Biochemist: The target is TdcF, a putative reactive intermediate deaminase from bacteria. Its site comprises a proline-rich loop near the N terminus, a helix and the loop beyond it.

Target sequence: MKHLIAPDIAPPFGKYSHAVEIPPGARVLSIAGQVGCDAGGHVPDSAAAQTELVFANIERVLAAAGMTLGDLVKLNLFVVSREDLPAIREVRNRILPTPPPAMSLMLVAGLGQESWRLEVDGIAARVD

Starting minibinder, 64 residues: MSEARKRQLAFLEMQLAELLDGMKAYIEMKRQRGLKGSEDRAAFRKVIRMYIKLIERVLRKMAQ

The two are predicted to dock like this:
Amino acid sequence: MKHLIAPDIAPPFGKYSHAVEIPPGARVLSIAGQVGCDAGGHVPDSAAAQTELVFANIERVLAAAGMTLGDLVKLNLFVVSREDLPAIREVRNRILPTPPPAMSLMLVAGLGQESWRLEVDGIAARVD
Amino acid sequence: MSEARKRQLAFLEMQLAELLDGMKAYIEMKRQRGLKGSEDRAAFRKVIRMYIKLIERVLRKMAQ
């Protein structure tokens, strides 16, 4: 995959790419929104711990398709509280590879359950 | 210092950290790929100058 930074606009305001070009012949995976919930259904209290679980869940979904975090193309992060942004970004930036995927982050009024601090969906692609 | 200024400084500190992370990721991406020709080197310098200008603006606001 080709990761792109457009030189004529403001550079990324964090660890993300402006675009990721999927080559011809790639298999494409749409990833349903993941939340900070472990396999037993437990949601930890902190935004950092929930972010760890979100990316662990994404990694397991990728593995089921024979993919890794390096195959991520786009992530959409839906965050409930601005106060959680530093913790979420710190964990995300540690986990995501370089070059990073394209990314959107949105503050939303709420998620499917009150305890969920964030939800992340996205797209991955791989040429085998 | 006012509560409003304290909140402003916290957001400026987060903005600075994000710009530094973005610039670091961009540099690492280019290190992994290599700079290929004069156009690529010129684009690299242009993006780095943009980061430096944005960082300087945040630093000036923090010093107010």
């Amino acid at each position: 995959m080709k990761h792109l930074i457009a030189p004529d606009i403001a550079p990324p305001f964090g660890k993300y790419s402006h675009a990721v070009e999927i080559p011809p012949g790639a298999r494409v995976l749409s990833i349903a929104g993941q939340v900070g919930c472990d396999a037993g259904g437990h949601v930890p209290d902190s935004a950092a711990a929930q972010t760890e679980l979100v990316f662990a869940n994404i990694e397991r979904v990728l593995a089921a398709a024979g993919m890794t975090l390096g195959d991520l193309v786009k992530l959409n992060l839906f965050v409930v509280s601005r106060e959680d942004l530093p913790a979420i970004r710190e964990v995300r930036n540690r986990i995501l590879p370089t070059p990073p995927p394209a990314m959107s982050l949105m503050l939303v009024a709420g998620l499917g359950q009150e305890s969920w601090r964030l939800e992340v969906d996205g797209i991955a692609a791989r040429v085998d | 210092m006012s509560e409003a200024r304290k909140r402003q400084l916290a957001f400026l500190e987060m903005q600075l950290a994000e710009l530094l992370d973005g610039m670091k990721a961009y540099i690492e991406m280019k290190r992994q790929r290599g700079l290929k020709g004069s156009e690529d080197r010129a684009a690299f310098r242009k993006v780095i100058r943009m980061y430096i200008k944005l960082i300087e603006r945040v630093l000036r606001k923090m010093a107010q």

Structural biologist: The binder meets that site with two helices. All structures and binding effects here come from a model, with nothing measured. Each variant is compared with the template, the best design so far.

Biochemist: Binder Arg33, in helix 1, hydrogen-bonds to the backbone of target His3, and Met50, in helix 2, rests against target Asp8 and Pro11. What about Arg33 to Glu with Met50 to Asp?

Structural biologist: The pair is predicted to improve binding and enters the template. Glu33 only grazes His3, Asp50 retains Pro11, and binder Lys46 trades its Asp8 salt bridge for a hydrogen bond to the target's Pro7 backbone. These contacts don't clearly explain the gain, and neither mutation is isolated.

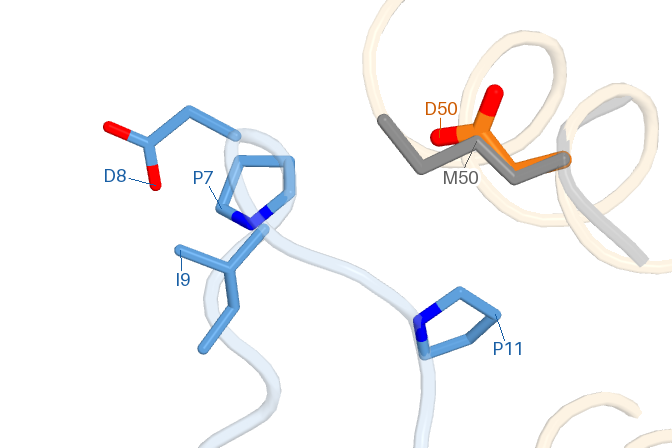
Met50 to Asp, with the old side chain gray, the new orange, and target Pro7, Asp8, Ile9 and Pro11 blue. Only one of the repeated predictions is pictured each time, with dashes for its possible hydrogen bonds; the discussion ignores those that don't recur across predictions.

Biochemist: In helix 1, Met14 touches target Leu85 and Pro86, while Glu18 touches target Gly14 and Arg89 and salt-bridges Arg92. Suppose we combine Met14 to Ala with Glu18 to Arg?

Structural biologist: Predicted affinity is about the same, so the template stays. Ala14 has no stable contact. Arg18 lies against Arg89 despite their like charges, and its backbone hydrogen-bonds to Gly14's, perhaps compensating.

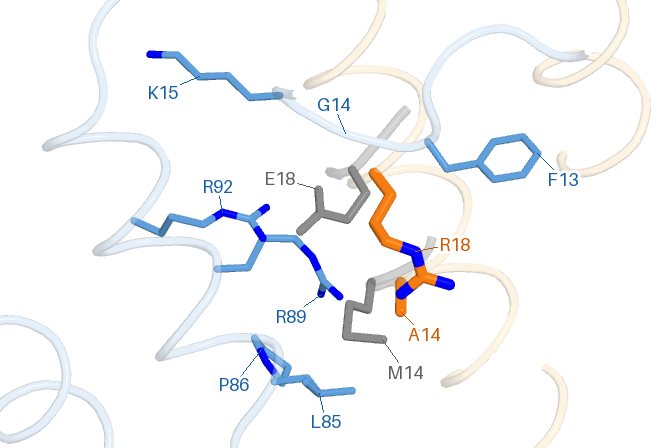
Met14 to Ala and Glu18 to Arg, with target Gly14, Leu85, Pro86, Arg89 and Arg92.

Biochemist: Further along, Ala25 sits against target Lys15. What does Ala25 to Gly do?

Structural biologist: It is predicted to impair binding severely. Gly25 loses Lys15 and merely brushes target Thr98. Removing the methyl group probably costs both packing and helix stability.

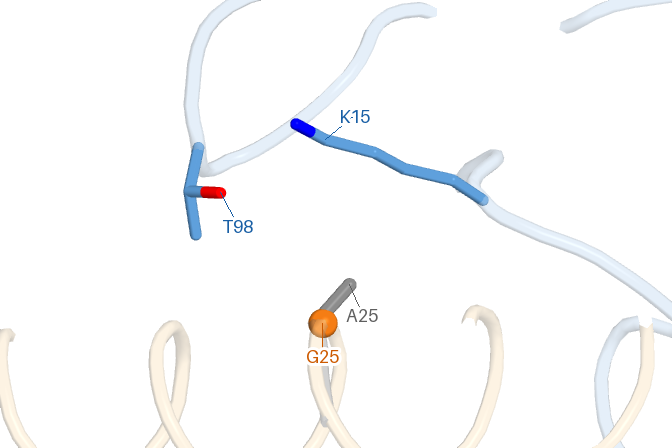
Ala25 to Gly, with target Lys15 and Thr98.

Biochemist: Tyr26 in helix 1 covers target Ile5, and Lys46 in helix 2 has that bond to Pro7. How about Tyr26 to Leu plus Lys46 to Tyr?

Structural biologist: Predicted affinity is lower. Leu26 hardly reaches Ile5, Tyr46 touches Pro7 without the hydrogen bond, and binder Leu54 loses target Phe13. Either mutation could be responsible.

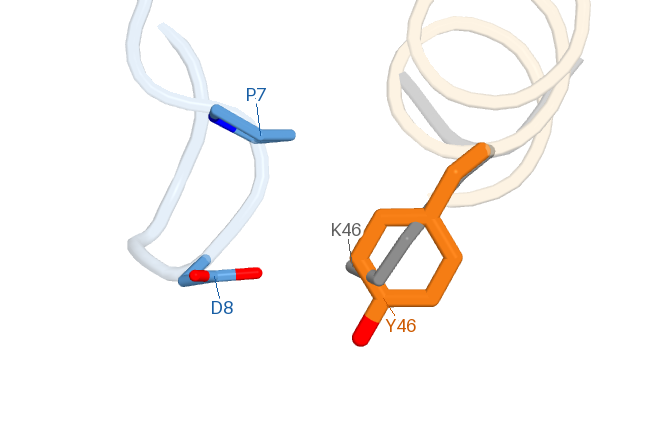
Lys46 to Tyr, with target Pro7 and Asp8.

Biochemist: And Lys46 to Tyr alone?

Structural biologist: That is also predicted to impair binding. Here Tyr46 makes no lasting target contact, suggesting that lysine's bond to the Pro7 backbone matters.

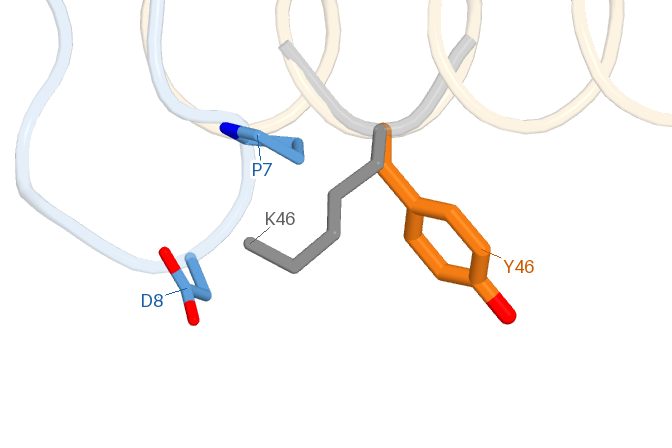
Lys46 to Tyr, beside target Pro7 and Asp8.

Biochemist: Glu18 pairs with target Arg92, and Gln32, late in helix 1, hydrogen-bonds to the target's Thr98 backbone. What of Glu18 to Asn with Gln32 to Ser?

Structural biologist: This variant's predicted affinity is lower. Asn18 keeps only target Arg89, and Ser32 disengages. Binder Ala25 gains contact with target Pro100, and binder Glu28 a hydrogen bond to Thr98, but these apparently cannot replace what the shorter side chains lose.

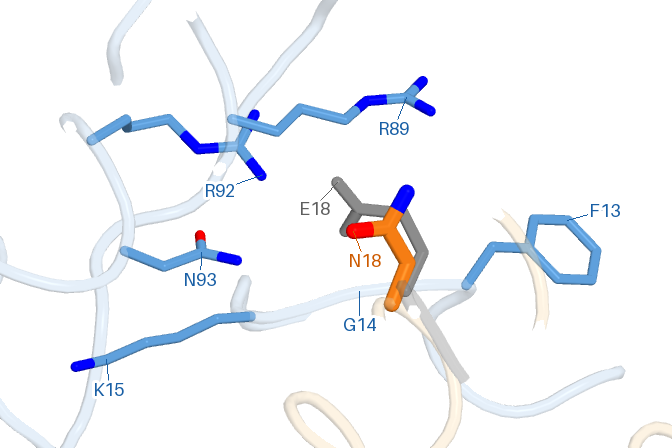
Glu18 to Asn, with target Gly14, Arg89, Arg92 and Asn93.

Biochemist: Back at the lysine that bonds to target Pro7, what about Lys46 to Asp?

Structural biologist: It is predicted to impair binding. Asp46 has no steady partner, and binder Val47 also loses Pro7. Aspartate cannot donate the hydrogen bond, which may explain this result.

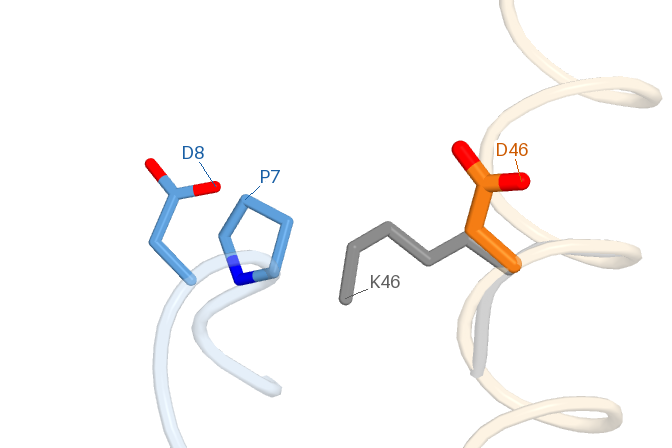
Lys46 to Asp, with target Pro7 and Asp8.

Biochemist: A turn beyond Glu18 and its salt bridge, Asp21 hydrogen-bonds to target Asn93. How does Glu18 to Ile with Asp21 to Lys fare?

Structural biologist: Predicted affinity is far lower. The binder cannot be placed reliably, so its contacts are unknown. Removing two acids and adding a positive charge near the target's arginines is a plausible cause.

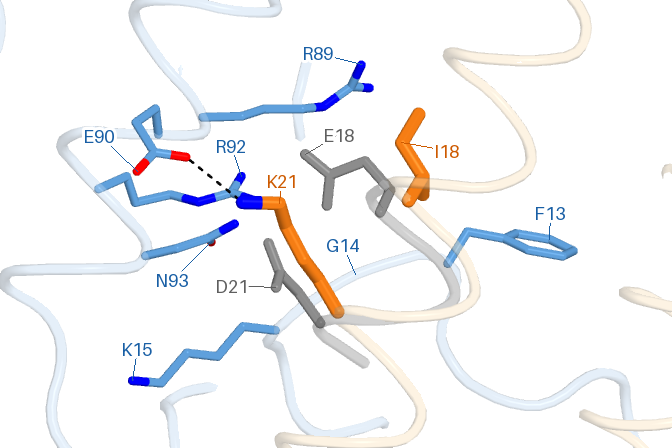
Glu18 to Ile and Asp21 to Lys, with target Arg89, Glu90, Arg92 and Asn93.

Biochemist: Early in helix 1, Phe11 lightly touches target Arg82, while Tyr26 lies on target Ile5. What happens with Phe11 to Arg and Tyr26 to Lys?

Structural biologist: Together they are predicted to impair binding greatly, and no trustworthy bound arrangement emerges. Arg11 might repel Arg82, and Lys26 may suit nonpolar Ile5 poorly, but the effects can't be separated.

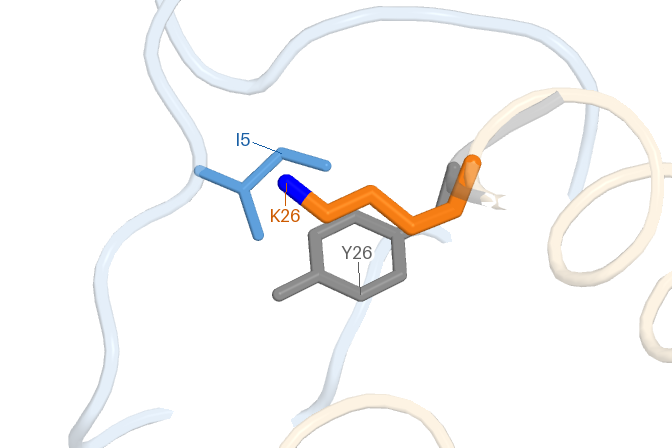
Tyr26 to Lys, with target Ile5.

Biochemist: What if only the partner of target Arg92 changes, Glu18 to Trp?

Structural biologist: Predicted affinity is essentially unchanged. Trp18 meets target Leu85 and Arg89 and bonds backbone to backbone with target Gly14, which binder Asp21 now touches too. That may offset losing the salt bridge and Leu54's contact with target Phe13.

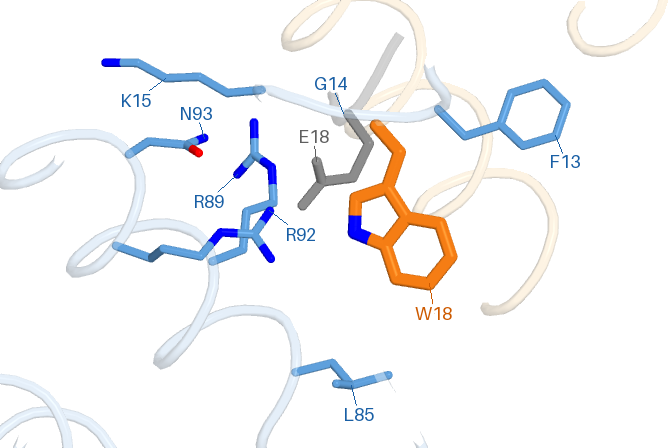
Glu18 to Trp, with target Gly14, Leu85, Arg89 and Arg92.

Biochemist: And Glu18 to Met, at the same salt bridge?

Structural biologist: Again, predicted binding holds level. Met18 lies against target Phe13 and Arg89 and makes the Gly14 backbone bond, while binder Met14 loses target Pro86 and Leu54 loses Phe13. New contacts seem to balance lost ones, and the template keeps Glu18.

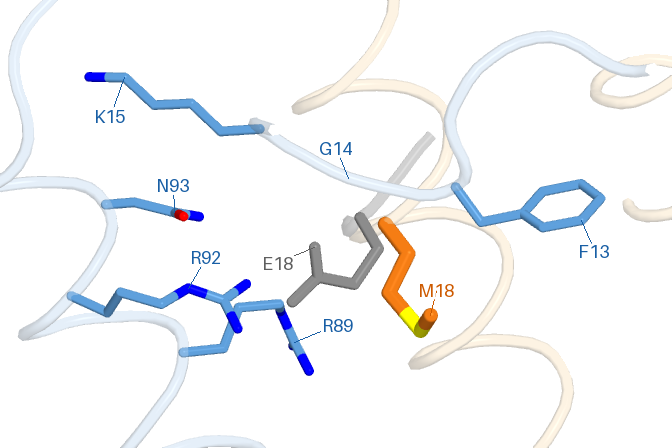
Glu18 to Met, with target Phe13, Gly14, Arg89 and Arg92.

Biochemist: In helix 2, Tyr51 nestles against target Pro11 and Pro12 and hydrogen-bonds to the Pro12 backbone. What does Tyr51 to Val give?

Structural biologist: Lower predicted affinity. Val51 retains only Pro11, probably because it lacks the ring's reach and the hydroxyl.

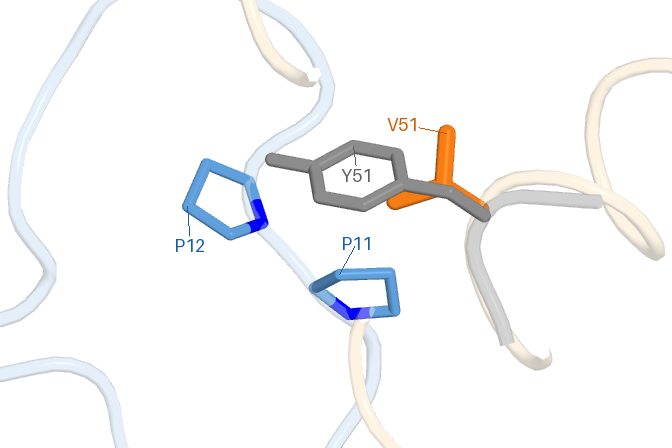
Tyr51 to Val, with target Pro11 and Pro12.

Biochemist: Ala17 in helix 1 has no consistent target contact. What about Ala17 to Asp?

Structural biologist: Little change in binding is predicted. Asp17 finds no partner either, which likely explains it, and Ala17 stays.

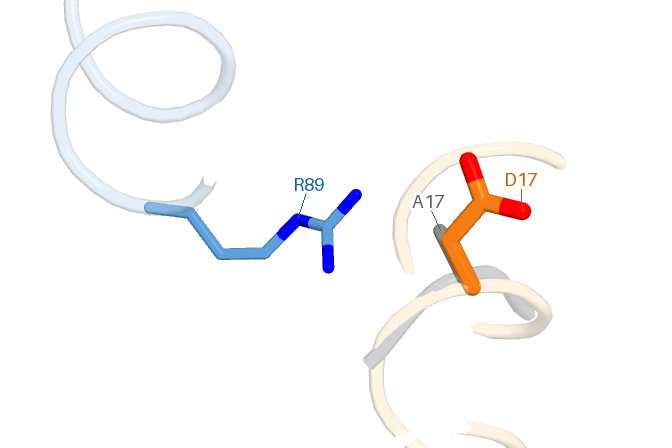
Ala17 to Asp, with target Arg89.

Biochemist: Met14 rests on target Leu85 and Pro86. How does Met14 to Tyr compare?

Structural biologist: Predicted affinity is higher, and this variant becomes the template. Tyr14 keeps both contacts and adds target Arg89, which binder Ala17 now touches as well. The broad ring probably covers the target helix more fully.

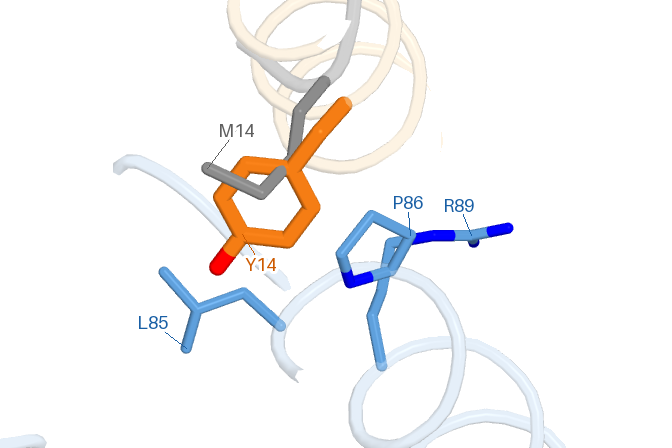
Met14 to Tyr, with target Leu85, Pro86 and Arg89.

Biochemist: In helix 1, Gln8 has no regular target contact and Glu28 leans on target Thr98. What of Gln8 to Arg with Glu28 to Lys?

Structural biologist: Predicted affinity is similar, and neither is kept. Arg8 remains unengaged and Lys28 still touches Thr98, so that contact seems indifferent to charge.

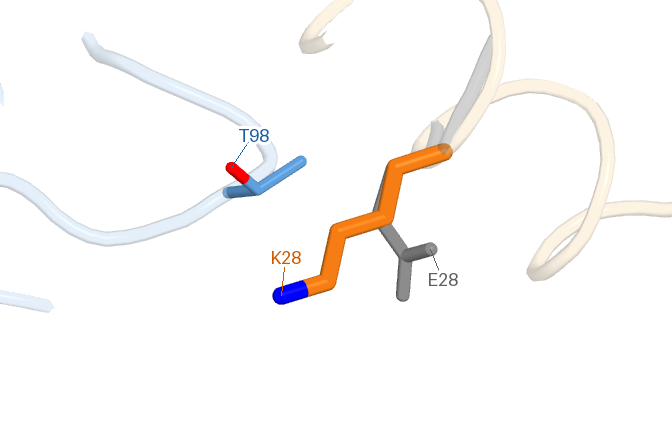
Glu28 to Lys, with target Thr98.

Biochemist: Leu54 in helix 2 contacts target Pro11 and Phe13. And Leu54 to Phe?

Structural biologist: Binding is predicted to stay much the same, so Leu54 remains. Phe54 adds target Ala10 to those contacts, but leucine apparently covers the patch well enough.

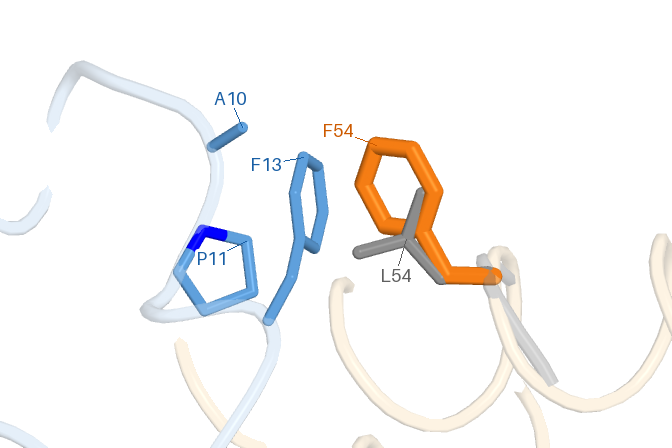
Leu54 to Phe, with target Ala10, Pro11 and Phe13.

Biochemist: In this template, Asp21 salt-bridges target Arg89 and hydrogen-bonds to Asn93. What follows from Asp21 to Leu?

Structural biologist: It is predicted to impair binding sharply. Leu21 touches Asn93 but makes neither polar interaction, and binder Ala17 loses Arg89. This spot appears to need the carboxylate, consistent with the earlier variant containing Lys21.

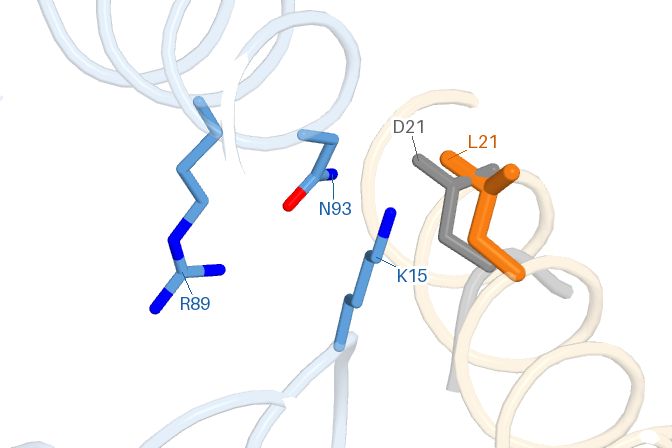
Asp21 to Leu, with target Lys15, Arg89 and Asn93.

Biochemist: Which design is best overall?

Structural biologist: The one carrying Met14 to Tyr, Arg33 to Glu and Met50 to Asp. Its predicted affinity is far higher than the starting design's, and its interface is modelled with confidence.

Final sequence: MSEARKRQLAFLEYQLAELLDGMKAYIEMKRQEGLKGSEDRAAFRKVIRDYIKLIERVLRKMAQ

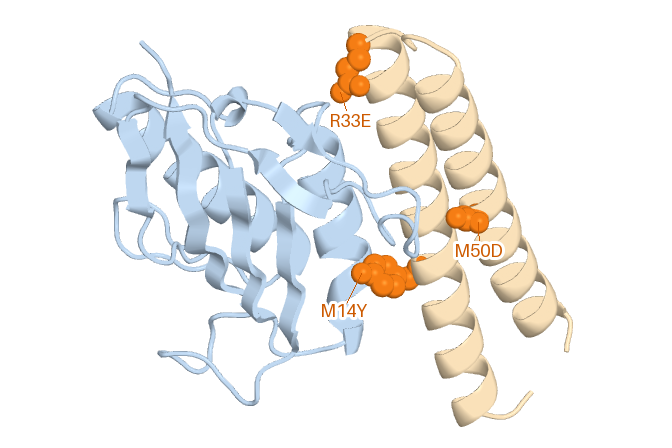
The final complex, with the target pale blue, the binder pale orange and side chains that differ from the start as orange spheres.

Biochemist: So what does this target want from a binder?

Structural biologist: On helix 1, the predictions favor tyrosine at 14 against the target helix, aspartate at 21 for target Arg89 and Asn93, and alanine at 25. On helix 2, they favor Lys46 and Tyr51, both hydrogen-bond donors to the backbone of the target's proline-rich loop, with leucine or phenylalanine at 54. Glu33 and Asp50 are favored as a pair, and the case for keeping Phe11, Tyr26 and Gln32 rests only on double mutations. Position 18 accepts glutamate, methionine or tryptophan. They argue against glycine at 25, against giving up the acid at 21, and against replacements that lose the hydrogen bonds from 46 and 51.